The target is the DUF1018 domain-containing protein from Apibacter.

Target sequence: MKIQYSQKQQIFRLLPEEIKKDKDLRSDFISDFTDGRITSTKELTNDEANNLIVSLKGDYSYFGYFDKDNKQHAQIRRICYDLGWTTYSKKAGKSVADVNKLGIFIVSKKSPVRKPLKQMTSKETSKLIIALEGVLNSTYKK

Starting binder: LPLSALILNFIYYLKQGSKKADEAYKNAKKALDKALKENPGSPAIQRFEKLFKKYEKEYKEQKAQ

Predicted structure:
């Protein structure tokens, strides 16, 4: 799906002035963000535009939200705890899995699937679990 | 996360006055230093460095207060 007008407006509002004012810097930013695929915001896909908006806001939680009835999500939550990806929740009155840190991992090149956790199929979620277990193994191997 | 995203995260948290700016700074700095070593003379990486150094100066000034 192609970028929507509302996403273009939101990106314009959120972009640092230095990037808005400098065509070369903006081109480099879009190229880096899309692994060299494009250089213009007009050519972003809907998914790429969403990811850019998330990066501009520094809030990746959307990608890491759990479905409470999903057994694979419960396993991922447990892996987050084992990795130390936790944060204190005033609402819950206790430490909970840090969905922003999970979201950052999901959108990174280390993740085999780069879409919101709630939008993944069971097969895609299994690939993510394997990758997260690999991170855990690497972190605590000693 | 790509270098572009790491720099954006740093700028965002710095502008918000968030303690998360400390971690975002370290992540962006590490990625930029790596990119400069791997791509010496790259105009794109040099432009990223120029942008980063502007906000790095603001970050360090805030930390000194």
């Amino acid at each position: 799906m192609k970028i929507q007008y509302s996403q273009k407006q939101q990106i314009f509002r959120l972009l640092p002035e230095e990037i808005k004012k400098d065509k070369d810097l903006r081109s480099d930013f879009i190229s880096d963000f899309t692994d060299g695929r494009i250089t213009s915001t007009k050519e972003l896909t809907n998914d790429e535009a969403n990811n850019l908006i998330v990066s501009l806001k520094g809030d990746y939680s959307y990608f890491g939200y759990f479905d409470k009835d999903n057994k694979q999500h419960a396993q991922i939550r447990r892996i987050c705890y084992d990795l130390g990806w936790t944060t204190y929740s005033k609402k819950a009155g206790k430490s909970v899995a840090d969905v922003n840190k999970l979201g950052i991992f999901i959108v990174s090149k280390k993740s085999p699937v780069r879409k919101p956790l709630k939008q993944m199929t069971s097969k895609e979620t299994s690939k993510l679990i394997i990758a997260l277990e690999g991170v855990l193994n690497s972190t605590y191997k000693k | 996360l790509p270098l572009s995203a790491l720099i954006l995260n740093f700028i965002y948290y710095l502008k918000q006055g968030s303690k998360k700016a400390d971690e975002a700074y370290k992540n962006a700095k590490k990625a930029l230093d790596k990119a400069l070593k791997e791509n010496p003379g790259s105009p794109a990486i040099q432009r990223f460095e120029k942008l980063f150094k502007k906000y790095e100066k603001e970050y360090k000034e805030q930390k000194a207060q």

All structures and binding changes described here come from computational prediction, with nothing measured at the bench.

The first variant changes the binder's Ile11 to Met and is predicted to be neutral. Both side chains reach from helix 1 to the target's Pro16, so either hydrophobic residue seems to serve. The starting design remains the current lead.

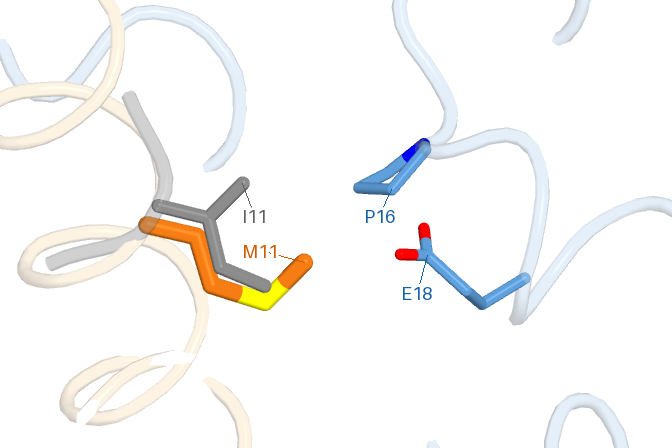
Ile11 to Met beside target Pro16 and Glu18, with the old side chain in gray, the new one in orange and target residues in blue. Here and below, any dashes link polar atoms that lie close in one sampled model; only those that persist from model to model count as bonds in the text.

Lys54 to Asn, in helix 3, is predicted to be harmless. The lysine forms a salt bridge with the target's Glu18, while the shorter, uncharged asparagine makes no lasting contact. That charge pair appears dispensable, but removing it brings no gain, so the lead is unchanged.

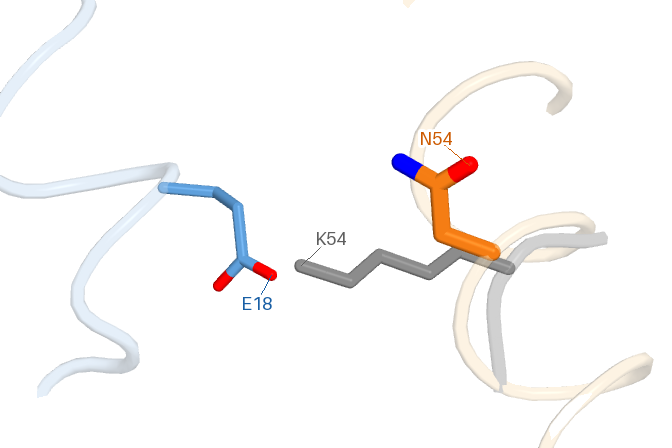
Lys54 to Asn, with target Glu18.

Changing Tyr12 to His in helix 1 is predicted to be beneficial. Like tyrosine, histidine lies against the target's Lys57 and Gly58 and hydrogen bonds to the Lys57 backbone. The binder's Ala5 also gains contact with target Phe33, so the smaller ring may let the helix settle differently. This variant becomes the current lead.

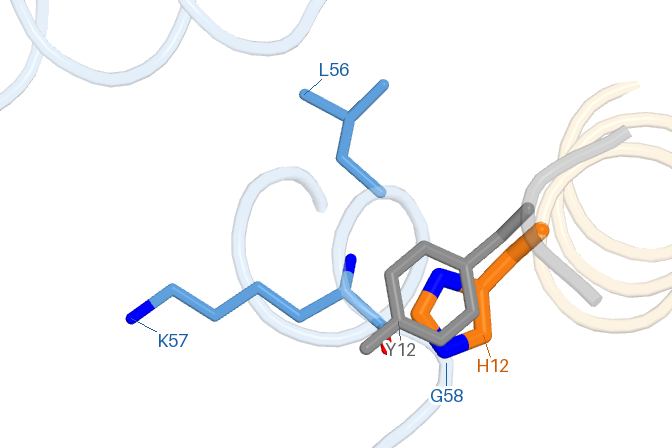
Tyr12 to His, with target Leu56, Lys57 and Gly58.

Ala44 to Arg, in helix 3, is predicted to be deleterious and is dropped. Both residues touch the target's Asp28, but arginine forms no salt bridge despite its opposite charge. It may simply add bulk where a small residue fits.

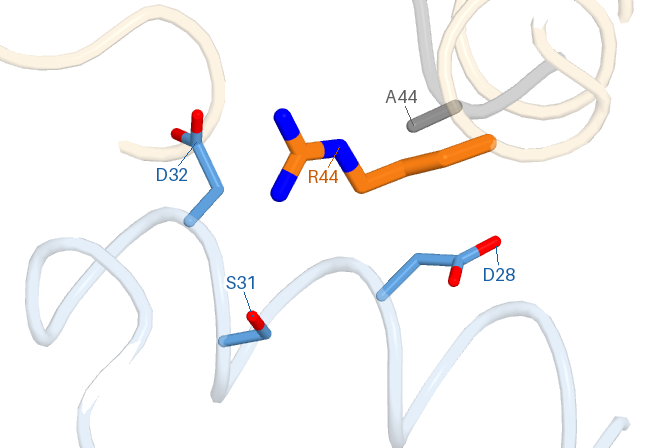
Ala44 to Arg, with target Asp28, Ser31 and Asp32.

Pairing Ala44 to Gly with Leu51 to Pro is predicted to be very harmful. Glycine only grazes the target's Asp28, and proline trades leucine's contacts with target Glu18 and Ile19 for Leu25. Both new residues tend to destabilize helices, so a weakened helix 3 is a plausible cause. Neither is kept.

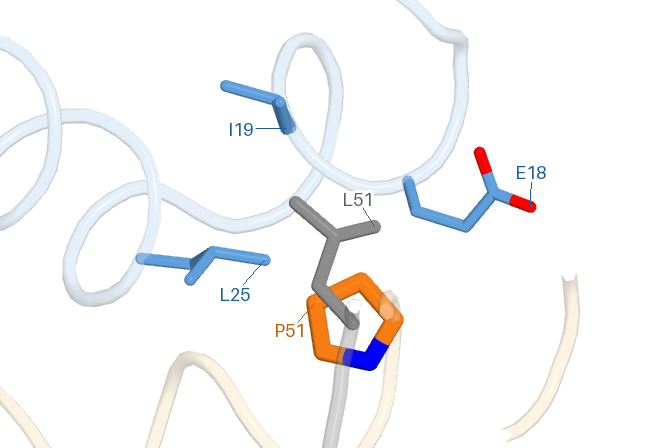
Leu51 to Pro, with target Glu18, Ile19 and Leu25.

The next variant combines Ser4 to Ala, Tyr13 to Glu and Gln46 to Lys, and is predicted to be harmful. In helix 1, Ala4 stays against the target's Phe29 and Asp32 but loses serine's side-chain hydrogen bonds to Asp32 and the Phe33 backbone. Glu13 gives up tyrosine's hydrogen bonds to target Gly58 and Asn100, while position 46, in helix 3, has no stable contact either way. The lost bonds could account for the decline, and the lead stands.

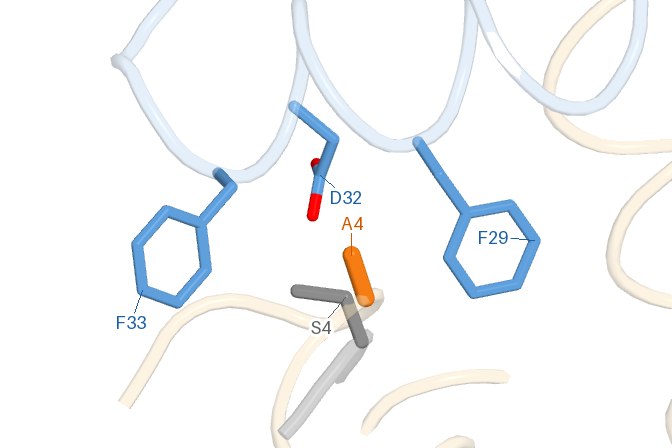
Ser4 to Ala, with target Phe29, Asp32 and Phe33.

Together, Ala5 to Tyr, Phe48 to Asn and Leu51 to Phe are predicted to be strongly deleterious. In the lead, Ala5 meets target Phe33, Phe48 covers target Leu25, Asp28, Phe29 and Asp32, and Leu51 meets target Glu18 and Ile19. The variant cannot be placed reliably on the target and is discarded. Crowding at positions 5 and 51, or lost hydrophobic surface at 48, could be responsible.

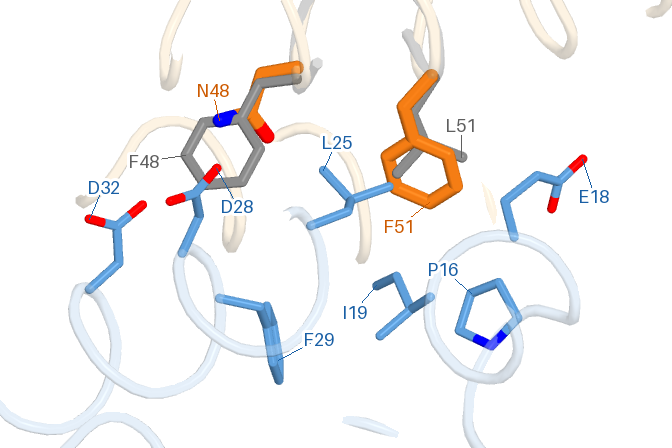
Leu51 to Phe and Phe48 to Asn, with target residues including Glu18, Ile19, Leu25 and Phe29.

Ser4 to Phe, Tyr13 to Asn and Ala44 to Tyr are also predicted to be very harmful as a set, and the lead holds. No dependable binding arrangement emerges, so there are no new contacts to inspect. Large rings may not fit where Ser4 meets target Asp32 and Ala44 meets target Asp28, and Asn13 may be too short to reach target Gly58.

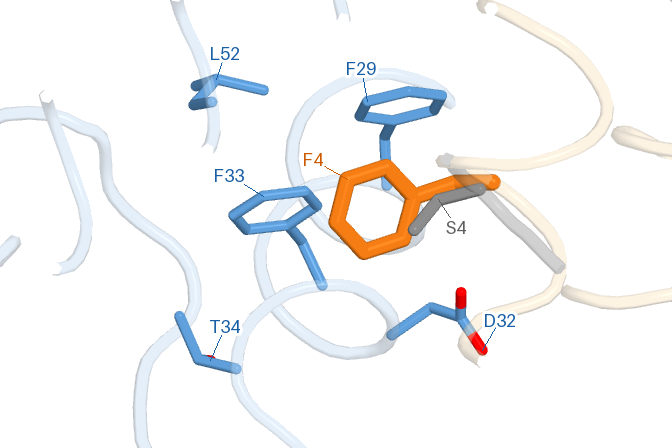
Ser4 to Phe, overlaid on the earlier design's pose, with target Phe29, Asp32, Phe33, Thr34 and Leu52.

A variant carrying Asn9 to Pro, Lys30 to Arg and Glu49 to Lys is predicted to be strongly beneficial. In helix 1, Pro9 loses asparagine's hydrogen bond to target Tyr60 but nestles against both Tyr60 and Gly58. In helix 2, where Lys30 had no regular partner, Arg30 hydrogen bonds to the backbone of target Val107 and touches Lys109. Position 49, in helix 3, stays out of the interface.

Meanwhile, the binder's Pro2 moves from target Phe33 to Phe63 and Pro116, and its Ala5 picks up target Tyr62. Proline usually disrupts a helix, but here it may reshape helix 1 to suit the surface while arginine adds an anchor. Their contributions cannot be separated, and all three mutations enter the current lead.

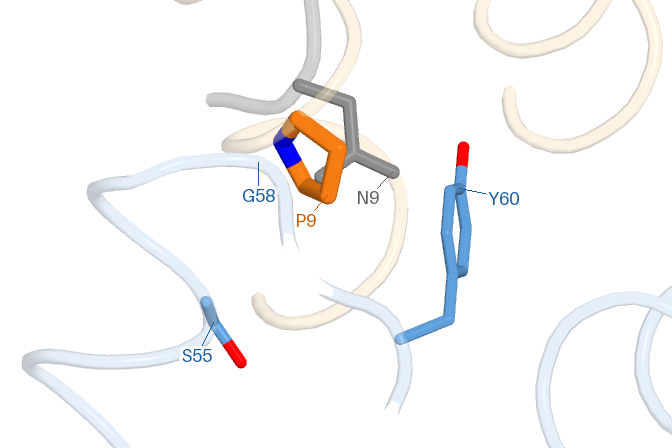
Asn9 to Pro, with target Ser55, Gly58 and Tyr60.

Leu14 to Val with Phe48 to Met is predicted to be neutral, leaving the lead as it is. Position 14, in helix 1, makes no consistent target contact with either residue. Met48 keeps the target's Phe29 and Asp32 while letting go of Leu25 and Asp28, which suggests that an aromatic ring is not essential there.

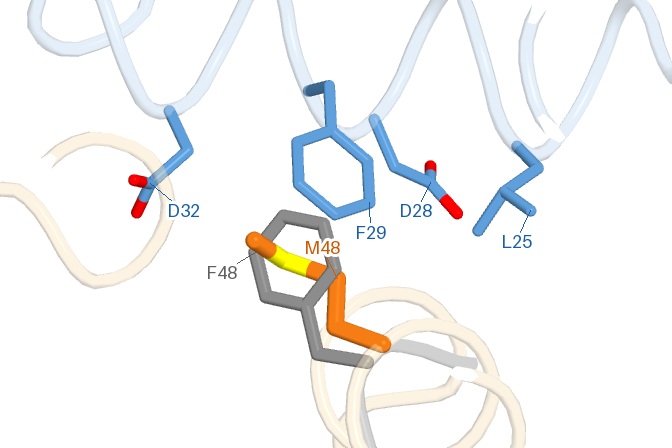
Phe48 to Met, with target Leu25, Asp28, Phe29 and Asp32.

The combination of Ile7 to Leu and Tyr13 to Phe, both in helix 1, is predicted to be highly deleterious. Leu7 loses isoleucine's contact with target Phe29. Phe13 still touches target Gly58 but has no hydroxyl to bond with its backbone, and the binder's Pro2 and Ala5 lose their recently gained contacts. Even conservative swaps can apparently unseat this helix, and the pair is rejected.

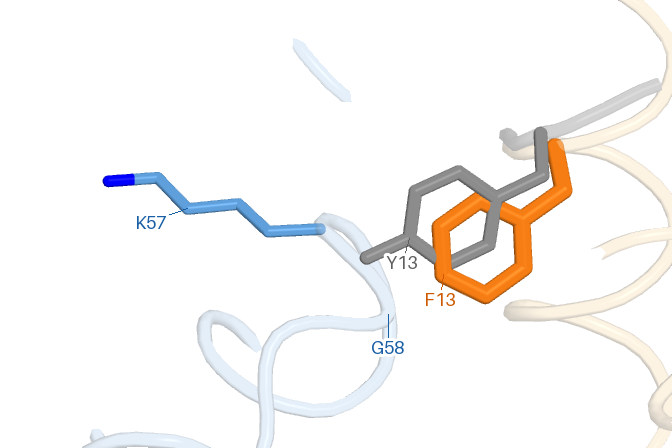
Tyr13 to Phe, with target Lys57 and Gly58.

Mutating Leu1 to Glu, Ile7 to Met and Lys15 to Met is predicted to be severely harmful. In the lead, Leu1 in the opening loop rests on target Phe63, Ile7 rests on target Phe29, and Lys15 in helix 1 just brushes target Pro16. The variant has no convincing modelled placement and is set aside. A charge beside Phe63 or a changed shape at position 7 might be to blame.

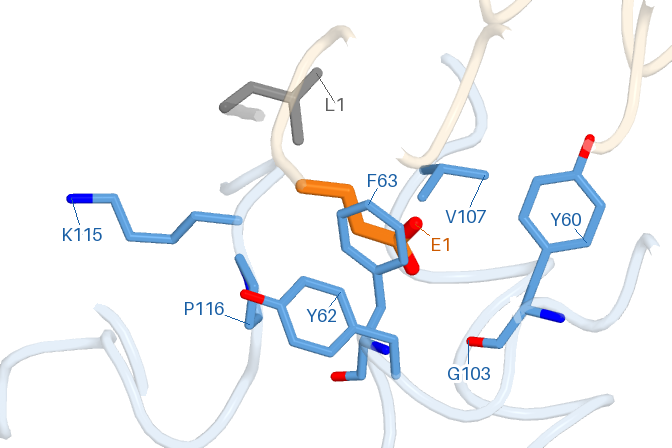
Leu1 to Glu, overlaid on the earlier design's pose, with target residues including Tyr62, Phe63 and Pro116.

On its own, Lys15 to Phe is predicted to be strongly deleterious, so lysine stays. The binder's position again becomes uncertain, which lysine's faint contact with target Pro16 does not explain. A bulky hydrophobic ring may be poorly suited to this edge of the interface.

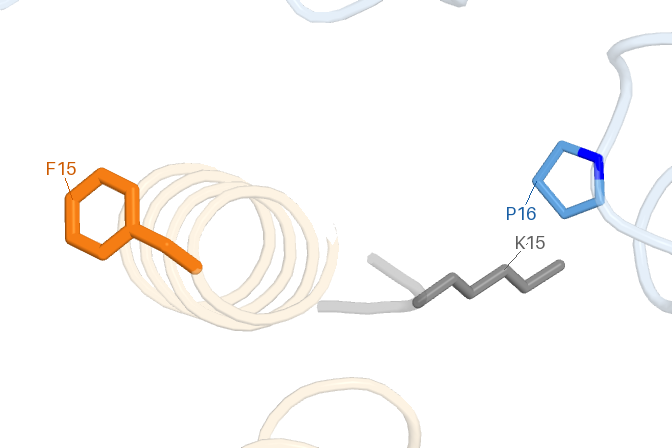
Lys15 to Phe, overlaid on the earlier design's pose, with target Pro16.

Leu1 to Met, Pro9 to Asn and Arg30 to Lys are jointly predicted to be very harmful. Residue 1 shifts from target Phe63 to Ile104, Asn9 hardly reaches target Tyr60, and Lys30 loses the hold on target Val107 and Lys109. This fits a role for Pro9, Arg30 or both, although the mutation at position 1 clouds the comparison. The lead is retained.

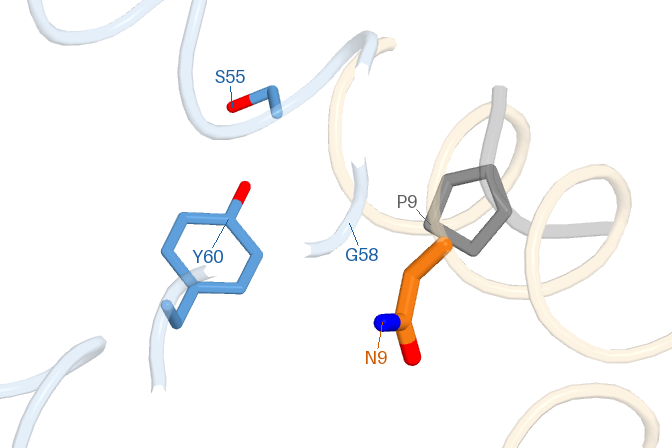
Pro9 to Asn, with target Ser55, Gly58 and Tyr60.

Phe48 to Met with Leu51 to His is predicted to be helpful. Met48 keeps phenylalanine's contacts except for target Leu25. His51 leaves the target's Glu18 and Ile19, stays against Leu25 and Phe29, and adds a hydrogen bond to Asp28 that leucine's side chain cannot make. Elsewhere, the binder's Lys15 gains a salt bridge to target Glu18. Since Met48 appeared earlier in a neutral variant, His51 is a plausible contributor, though it is never tried alone. Both mutations join the current lead.

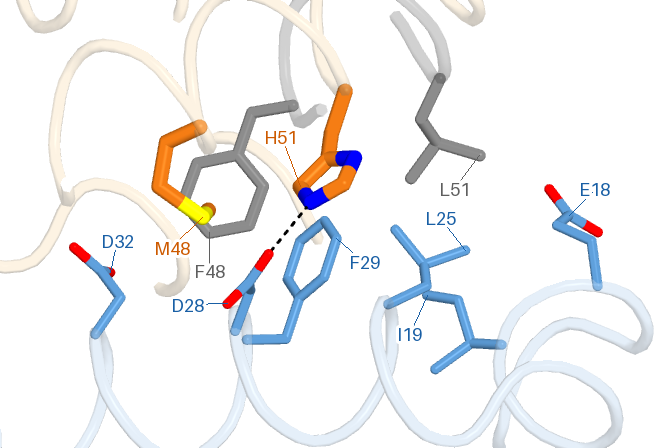
Leu51 to His and Phe48 to Met, with target residues including Leu25, Asp28, Phe29 and Asp32.

Leu8 to Phe, in helix 1, is predicted to be highly deleterious and is not adopted. Leucine sits among the target's Phe29, Ser55 and Leu56, whereas the variant yields no trustworthy complex. The space is probably too tight for a rigid ring.

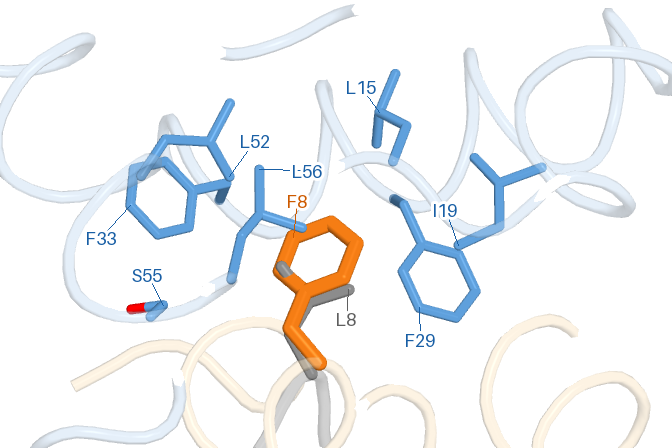
Leu8 to Phe, with target residues including Phe29, Ser55 and Leu56.

The best design overall carries Asn9 to Pro, Tyr12 to His, Lys30 to Arg, Phe48 to Met, Glu49 to Lys and Leu51 to His. Its interface is confidently modelled, and it is predicted to bind far better than the starting design.

Final binder: LPLSALILPFIHYLKQGSKKADEAYKNAKRALDKALKENPGSPAIQRMKKHFKKYEKEYKEQKAQ

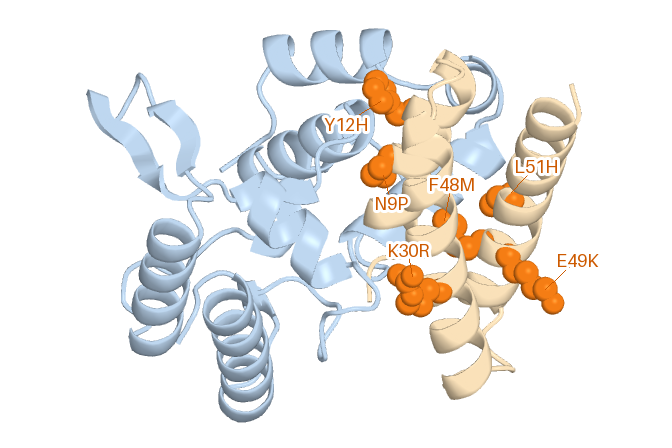
The final complex, with the target in pale blue, the binder in pale orange and side chains that differ from the start as orange spheres.

For this target, the predictions favor a binder that surrounds the target's Phe29 with well-fitted hydrophobic side chains: Ile7, Leu8, Ile or Met at 11, and Met or Phe at 48. Around that core they favor hydrogen bonds, from binder Ser4 to target Asp32, from binder His51 to target Asp28, and from binder His12 and Tyr13 to the target backbone between Leu56 and Gly58. The preferred designs also pair Pro9, against target Tyr60, with Arg30, reaching target Val107.

The predictions argue against Phe at binder positions 8 and 15 and Arg at 44. With less certainty, because these mutations come in groups, they also discourage removing the hydroxyls at 4 and 13, replacing Ile7 or Leu1, enlarging residues 4 and 5, and putting glycine or proline into helix 3.